# Shaping a minibinder for an SseB domain protein

The target is the SseB protein N-terminal domain-containing protein from Sulfobacillus thermosulfidooxidans.

Target sequence: MDKQDNDMTRLLSALLPDETVVGNPYWALMQWKQDHLTGTLWTIPYHEHQVIPLFTSREQAEQVHLTINTPDQYVVRGLSRMHLHFVVRTASKETHFAVVDEILANGQFALTLITPQNLLARGV

Starting binder sequence: SVEEELEELARFAIDFAEFVAEVLGDLVDLSLEFQGRKIELRNRVLRVRDEKNGREYEAVVALRPDGRVDESSLSARELPPQ

Computed backbone of the complex, before any changes:
Amino acid sequence: MDKQDNDMTRLLSALLPDETVVGNPYWALMQWKQDHLTGTLWTIPYHEHQVIPLFTSREQAEQVHLTINTPDQYVVRGLSRMHLHFVVRTASKETHFAVVDEILANGQFALTLITPQNLLARGV
Amino acid sequence: SVEEELEELARFAIDFAEFVAEVLGDLVDLSLEFQGRKIELRNRVLRVRDEKNGREYEAVVALRPDGRVDESSLSARELPPQ
Repeated sequence: MDKQDNDMTRLLSALLPDETVVGNPYWALMQWKQDHLTGTLWTIPYHEHQVIPLFTSREQAEQVHLTINTPDQYVVRGLSRMHLHFVVRTASKETHFAVVDEILANGQFALTLITPQNLLARGV
Repeated sequence: SVEEELEELARFAIDFAEFVAEVLGDLVDLSLEFQGRKIELRNRVLRVRDEKNGREYEAVVALRPDGRVDESSLSARELPPQ
């Protein structure tokens, strides 16, 4: 296998993870468009913010995925540590992150906003 | 505003180049689309085009010995000799 193909594969695996990537520690809903991932993370309004929900288990993310308005446009994916770091650093100033605390009846869920600093302080 | 959009795109480009260097140990030629942006890195020239607003950022990128992007060289190389 030549170096360029191997390099591209490593890069794509880091930015566009398949279903085998384990969250470290977070999973997210990632946009699926025309049979491929775009890398865009599911974003919802929360109070006066646009928020990317982060899930601490695959099961949590799957439960929420079943309840969203456009379930065919997203898939559940684990975010590696490198990927999370990149997403946090490149997010717009108006974008916030939140950890999902619990899933309620009927698919509603509680969020806790988390600062980029606290988000990146977790894990290795 | 246009200035904020260009600043965000420039930061994305720098962070993307550093991500490539972190993953691969060096900058390599590549072309991909990510989050609605078209990205091309060729011969250490990084171009990023945001497809939603048409903004584009281009810089010659260089790595410091520690693998980070040398941001001082970026500003010096945005205006190449004609």

Every structure and outcome here is a computer prediction, and nothing has been measured at the bench.

## The first helix, the first strand and their loops

What happens when the starting binder takes F12W, V28L, L30T and Q35M together? Its Phe12 rests on target Phe86 and Thr90, Val28 grazes target Asp7, and Leu30 grazes target Met8 and Leu11. Binder Gln35 hydrogen-bonds to the target backbone at Thr38 and Gly39.

Result: The design is predicted to bind more weakly than the start. Binder Trp12 keeps the same partners and Leu28 meets target Gln4 and Asp7, but Thr30 packs against only target Met8, and Met35 loses the bond to target Gly39. That lost bond may contribute, though no swap can be singled out.

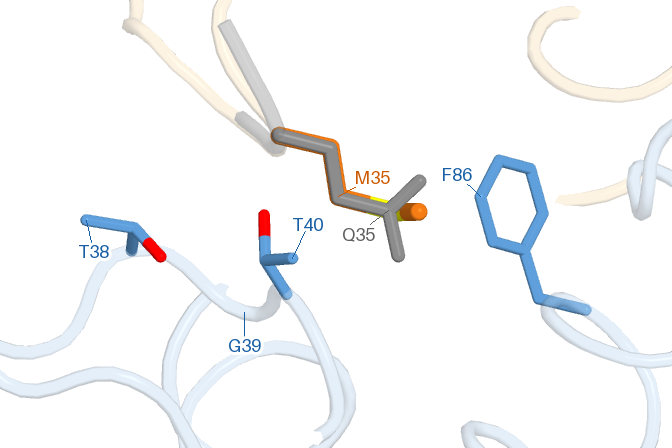
Q35M beside target Thr38, Gly39 and Thr40, with the old side chain gray, the new one orange and target residues blue. Dashes in these pictures mark polar contacts in a single prediction; the text counts only contacts that most of the models share.

How does the starting helix respond to E22A and V23S? Binder Glu22 only brushes target Met82, while Val23 lies against target Arg10 and Met82.

Result: The pair is predicted to weaken binding. Binder Ser23 keeps a backbone hydrogen bond to target Arg10 but loses the packing, and Ala22 has no lasting contact. Serine is probably too small and polar to replace valine here, although the alanine may share the blame.

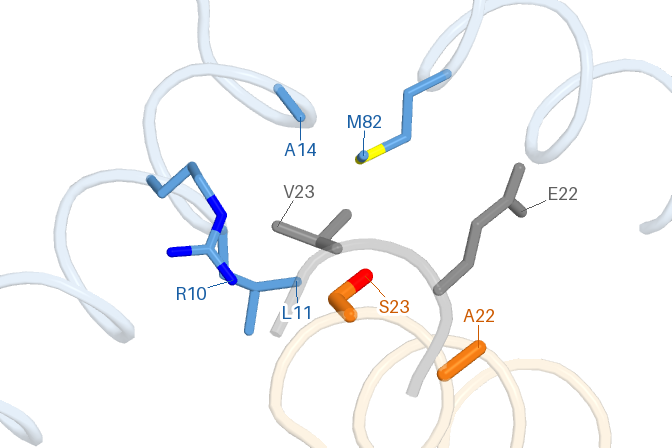
V23S and E22A near target Arg10, Leu11, Ala14 and Met82.

What does L32F do alone? Leu32, on the binder's first strand, lightly touches target Leu11 and Leu12.

Result: Compared with the start, this swap is predicted to impair binding. The new ring packs against target Leu11, Leu12 and Leu15, which looks like a good hydrophobic match, so the contacts do not explain the loss.

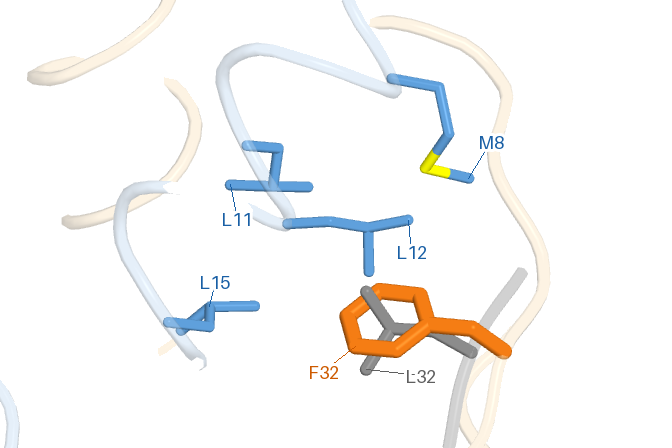
L32F facing target Met8, Leu11, Leu12 and Leu15.

And if L32F comes with L30V? In the starting binder, Leu30 skims target Met8 and Leu11, and Leu32 skims target Leu11 and Leu12.

Result: This version is also predicted to bind more weakly than the start. Both new side chains settle against target Met8 and Leu11, and the ring also reaches target Leu12 and Leu15. Since both designs with Phe32 lose, its bulk may keep the strand from seating well.

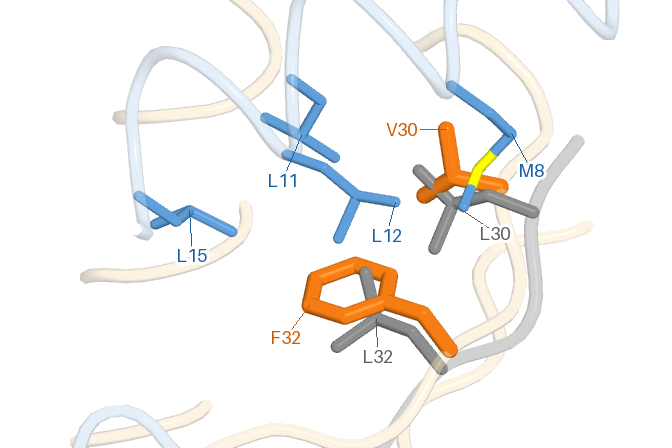
L32F and L30V with target Met8, Leu11, Leu12 and Leu15.

What comes of combining D15Y, L30V, F34V and Q35N? Binder Asp15 forms a salt bridge with target Arg89, and Leu30 grazes target Met8 and Leu11. Binder Phe34 sits among target Leu15, Leu16, Gly39 and Phe86, next to Gln35 and its bonds to the target backbone.

Result: Together the swaps are predicted to weaken binding, so the start remains the best design so far. Binder Asn35 gains hydrogen bonds to target Thr40 and Thr90, but the salt bridge disappears, Val34 reaches only target Leu16 and Phe86, and binder Phe16 and Phe19 leave target Phe86. The new polar bonds apparently cannot cover those losses.

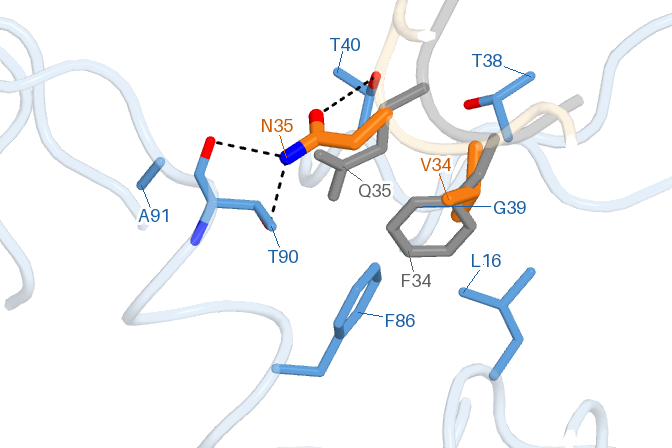
Q35N and F34V among target Leu16, Thr38, Gly39, Thr40, Phe86 and Thr90.

How does E18W fare? Glu18, on the binder helix, makes only glancing contact with target Arg89.

Result: The design is predicted to bind more weakly than the start. Tryptophan does lie against target Arg89, as aromatic rings often do with arginine. Perhaps that is worth less than a negative charge near this positive side chain.

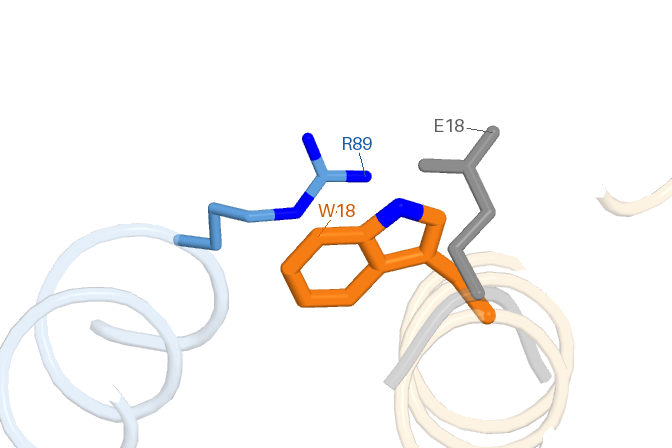
E18W next to target Arg89.

What about F16M with Q35Y? Binder Phe16 leans on target Phe86, and Gln35 bonds to the backbone of target Thr38 and Gly39.

Result: These swaps are predicted to impair binding relative to the start. Binder Met16 touches target Leu15 and Phe86, and Tyr35 spreads over target Gly39, Thr40, Val87, Thr90 and Ala91. However, the Gly39 hydrogen bond goes, binder Val20 leaves target Leu11, and binder Phe34 leaves target Leu16. The added surface may come at the expense of the neighbors' fit.

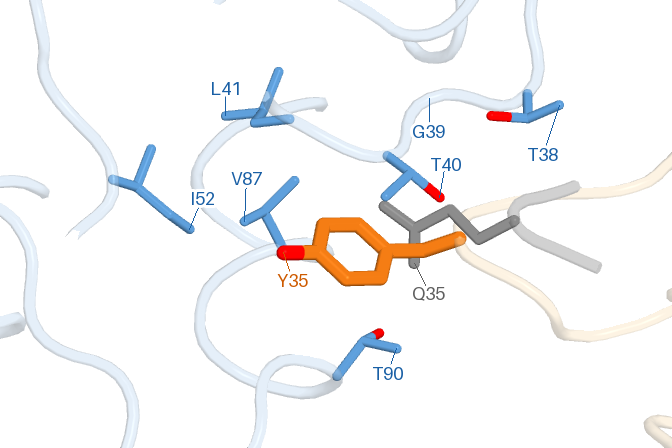
Q35Y against target Thr38, Gly39, Thr40, Val87 and Thr90.

What is the effect of F34A? The ring of binder Phe34 contacts target Leu15, Leu16, Gly39 and Phe86.

Result: The design is predicted to bind far more weakly than the start, and it can no longer be placed on the target with confidence. Alanine's methyl group cannot fill the space of a ring, which suggests that Phe34 is a hydrophobic anchor.

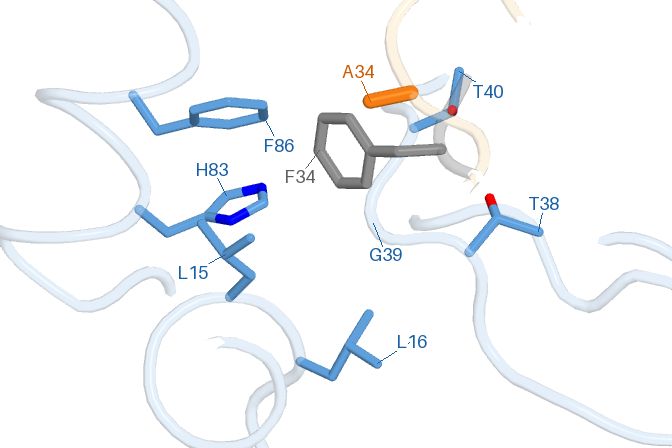
F34A at the site lined by target Leu15, Leu16, Gly39 and Phe86.

## The far end of the first helix

How does V23W change things? Binder Val23 packs against target Arg10 and Met82, and its backbone hydrogen-bonds to that arginine.

Result: Tryptophan is predicted to weaken binding compared with the start. It touches target Leu11 and Met82 but gives up Arg10, and binder Phe19 loses target Ala14. Taken with the serine design, this hints that the position suits a compact hydrophobic side chain.

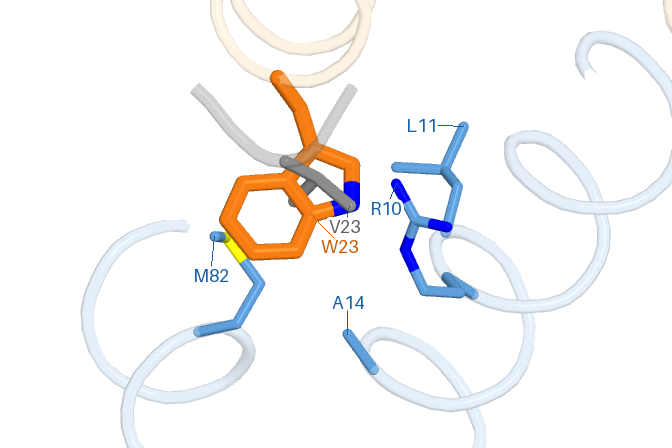
V23W with target Arg10, Leu11, Ala14 and Met82.

What does L24Y do in the loop just past the helix? Binder Leu24 rests against target Asp7 and Arg10.

Result: The swap is predicted to impair binding, and the start stays in place. Tyrosine keeps both partners, adds target Leu11, and hydrogen-bonds to the target backbone at Asp7 and Leu11. These contacts offer no clear reason for the decline.

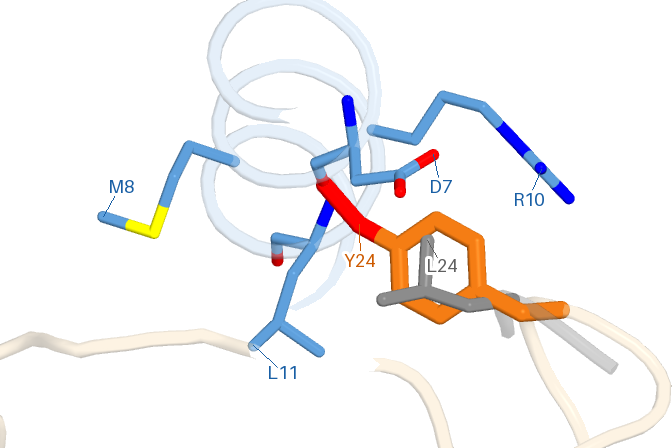
L24Y alongside target Asp7, Arg10 and Leu11.

Where does F19L lead? Binder Phe19 covers a hydrophobic patch made of target Leu11, Ala14, Leu15, Met82 and Phe86.

Result: This design is predicted to bind more tightly and becomes the best design so far. Leucine touches target Phe86 and Arg89, and its neighbors rearrange. Binder Val23 meets target Phe86 as Phe16 and Phe34 leave it, and binder Gln35 trades its bond to target Gly39 for one to Thr90. A smaller hydrophobic side chain may let the helix settle more comfortably.

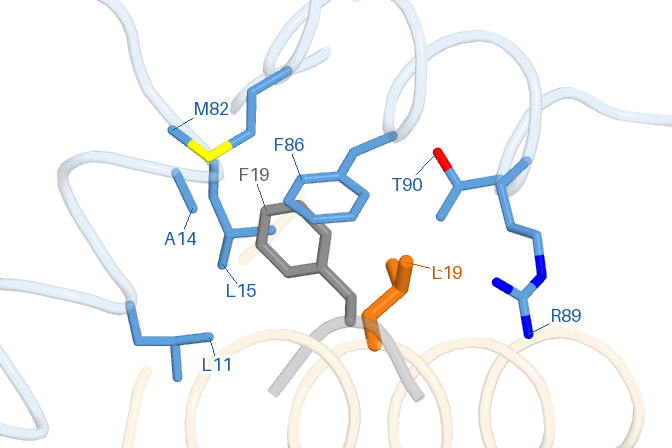
F19L amid target Leu11, Ala14, Leu15, Met82, Phe86 and Arg89.

## Along the helix face and the strand

With F19L carried forward, what do E8D, D15H, L30M and L74A do? Here binder Glu8 brushes target Ser92, Asp15 brushes target Arg89, and Leu30 skims target Met8 and Leu11. Binder Leu74 has no consistent target contact.

Result: The set is predicted to strengthen binding, and all four swaps are kept. Binder Asp8 meets target Ser92 and bonds to the backbone of Lys93, His15 lies on target Arg89 and Thr90, and Met30 touches target Leu11. Binder Arg11 gains bonds to the target backbone at Arg89 and Ala91, while binder Glu18 and Glu22 lose salt bridges to Arg89. A closer fit along this stretch may explain the gain, but no single swap can claim it.

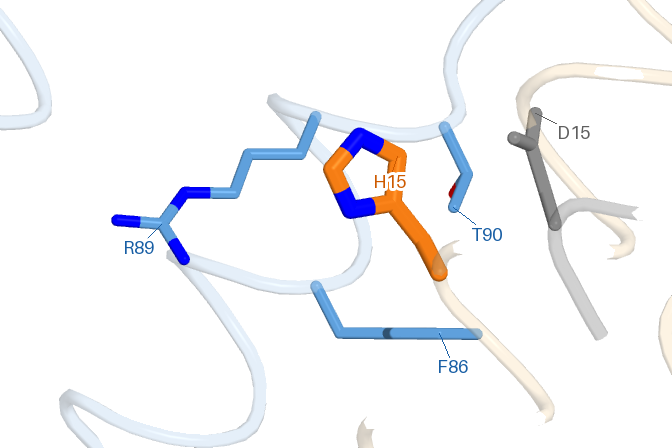
D15H beside target Phe86, Arg89 and Thr90.

How does that design take L19V and S31M? As modelled in the best design so far, binder Leu19 contacts target Leu11, Leu15, Met82 and Phe86, and Ser31 grazes target Met8.

Result: It is predicted to bind more weakly, so neither swap stays. Binder Val19 retains only target Phe86, and Met31 still just grazes target Met8. Valine is probably too short to span the patch and is less at home in a helix, though its effect is not isolated.

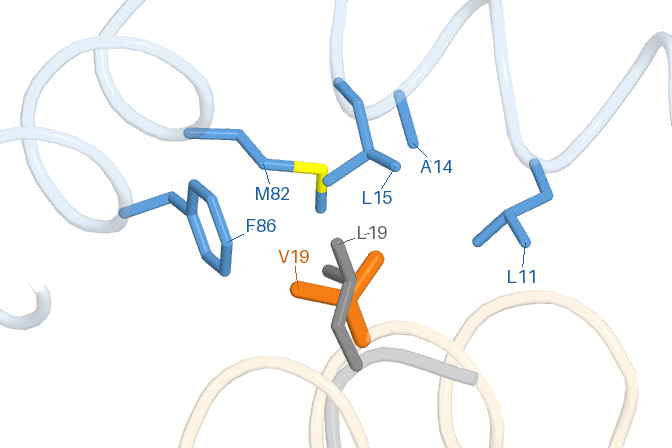
L19V facing target Leu11, Leu15, Met82 and Phe86.

What follows from L32N? Binder Leu32 is in light contact with target Met8, Leu11 and Leu15.

Result: The swap is predicted to weaken binding greatly and is dropped. Asparagine only skims target Met8 and Leu12, and binder His15 loses target Thr90. A polar amide probably finds little to replace its bonds to water on this greasy surface. Even a lightly touching position can matter a great deal.

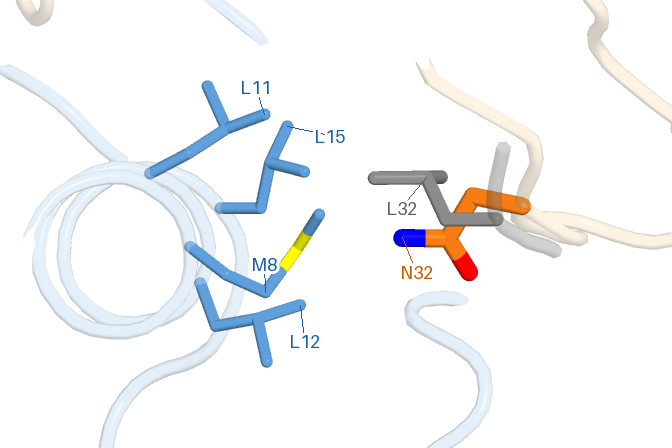
L32N opposite target Met8, Leu11, Leu12 and Leu15.

## The edges of the interface

What happens with E4D and G25P, at opposite ends of the helix? Binder Glu4 sits near the like charge of target Glu94, and Gly25 has no lasting contact.

Result: The pair is predicted to improve binding and joins the best design so far. Binder Asp4 remains near target Glu94 but forms a salt bridge with Lys93, while Pro25 brushes target Arg10 and binder Leu24 loses it. The salt bridge, a loop stiffened by proline, or both could be responsible.

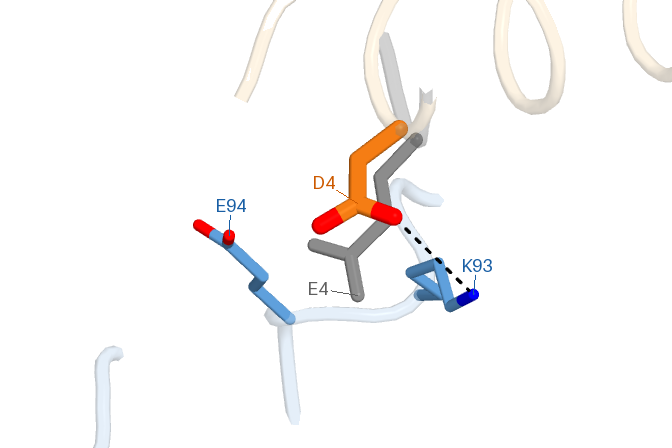
E4D near target Lys93 and Glu94.

How does L24V fare beside the new proline? Binder Leu24 now packs against only target Asp7.

Result: The design is predicted to bind more tightly, and valine is carried forward. It touches target Asp7 and Leu11, while binder Val23 gains target Ala14 and binder Leu32 gains target Met8. A compact side chain may let the surfaces draw closer, which would also fit the earlier loss with tyrosine.

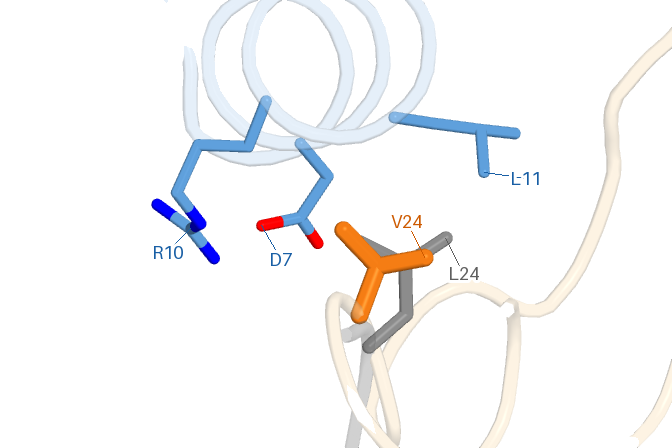
L24V with target Asp7, Arg10 and Leu11.

What does D8S do? Binder Asp8 lies against target Ser92 and hydrogen-bonds to the backbone of target Lys93.

Result: Predicted binding is about the same, and Asp8 stays. Serine only grazes target Ser92, while binder Val24 gains target Arg10 and binder Leu32 loses target Met8. The hydrogen bond to Lys93 therefore seems dispensable.

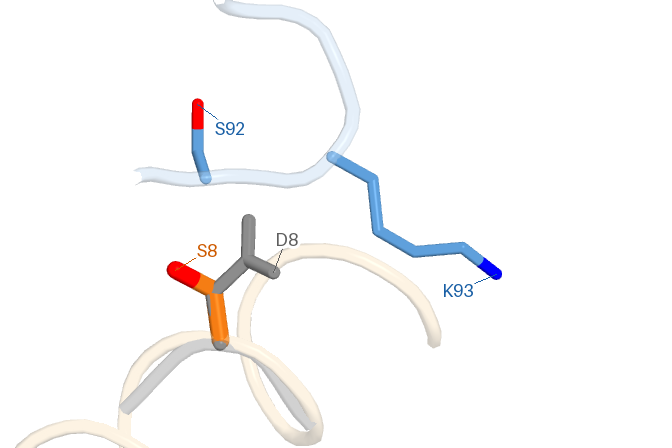
D8S beside target Ser92 and Lys93.

## The whole interface

The overall best design carries E4D, E8D, D15H, F19L, L24V, G25P, L30M and L74A. It is predicted to bind far more tightly than the start, with a confidently modelled interface.

Final binder sequence: SVEDELEDLARFAIHFAELVAEVVPDLVDMSLEFQGRKIELRNRVLRVRDEKNGREYEAVVALRPDGRVDESSASARELPPQ

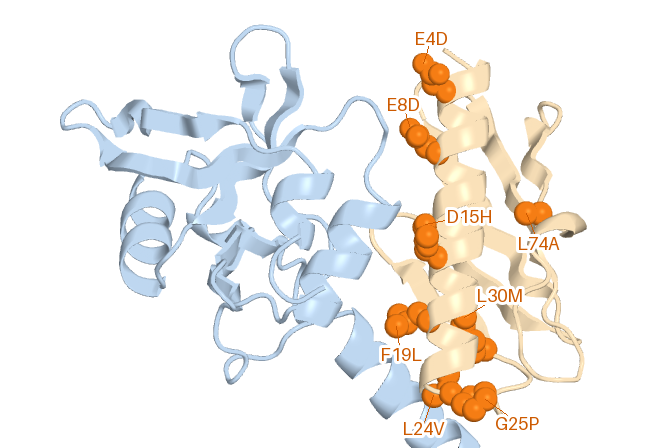
The final complex, with the target pale blue, the binder pale orange and side chains that differ from the start as orange spheres.

The predictions favor a closely fitted hydrophobic face over target Leu11, Leu15 and Phe86. On the binder, that means an aromatic anchor at Phe34, leucine at positions 19 and 32, and compact valines at 23 and 24. Binder Phe12, Phe16 and Val20 complete the face, though none is tested alone.

Around it, the favored design places polar side chains. Binder Gln35 bonds to the target backbone at Thr38 and Gly39, Arg11 does so at Arg89 and Ala91, and His15 lies on target Arg89 and Thr90. Acidic residues face target Lys93, whose salt bridge in the final model comes from binder Glu7 rather than Asp4. These preferences are less certain, since positions 4, 15 and 35 change only alongside others, and 7 and 11 never change.

Above all, the predictions argue against cutting binder Phe34 down to alanine or putting polar asparagine at 32. They also disfavor bulky rings at 18, 19, 23, 24 and 32, even where those add contacts. On this target, a side chain of suitable size tends to fare better than one that simply touches more.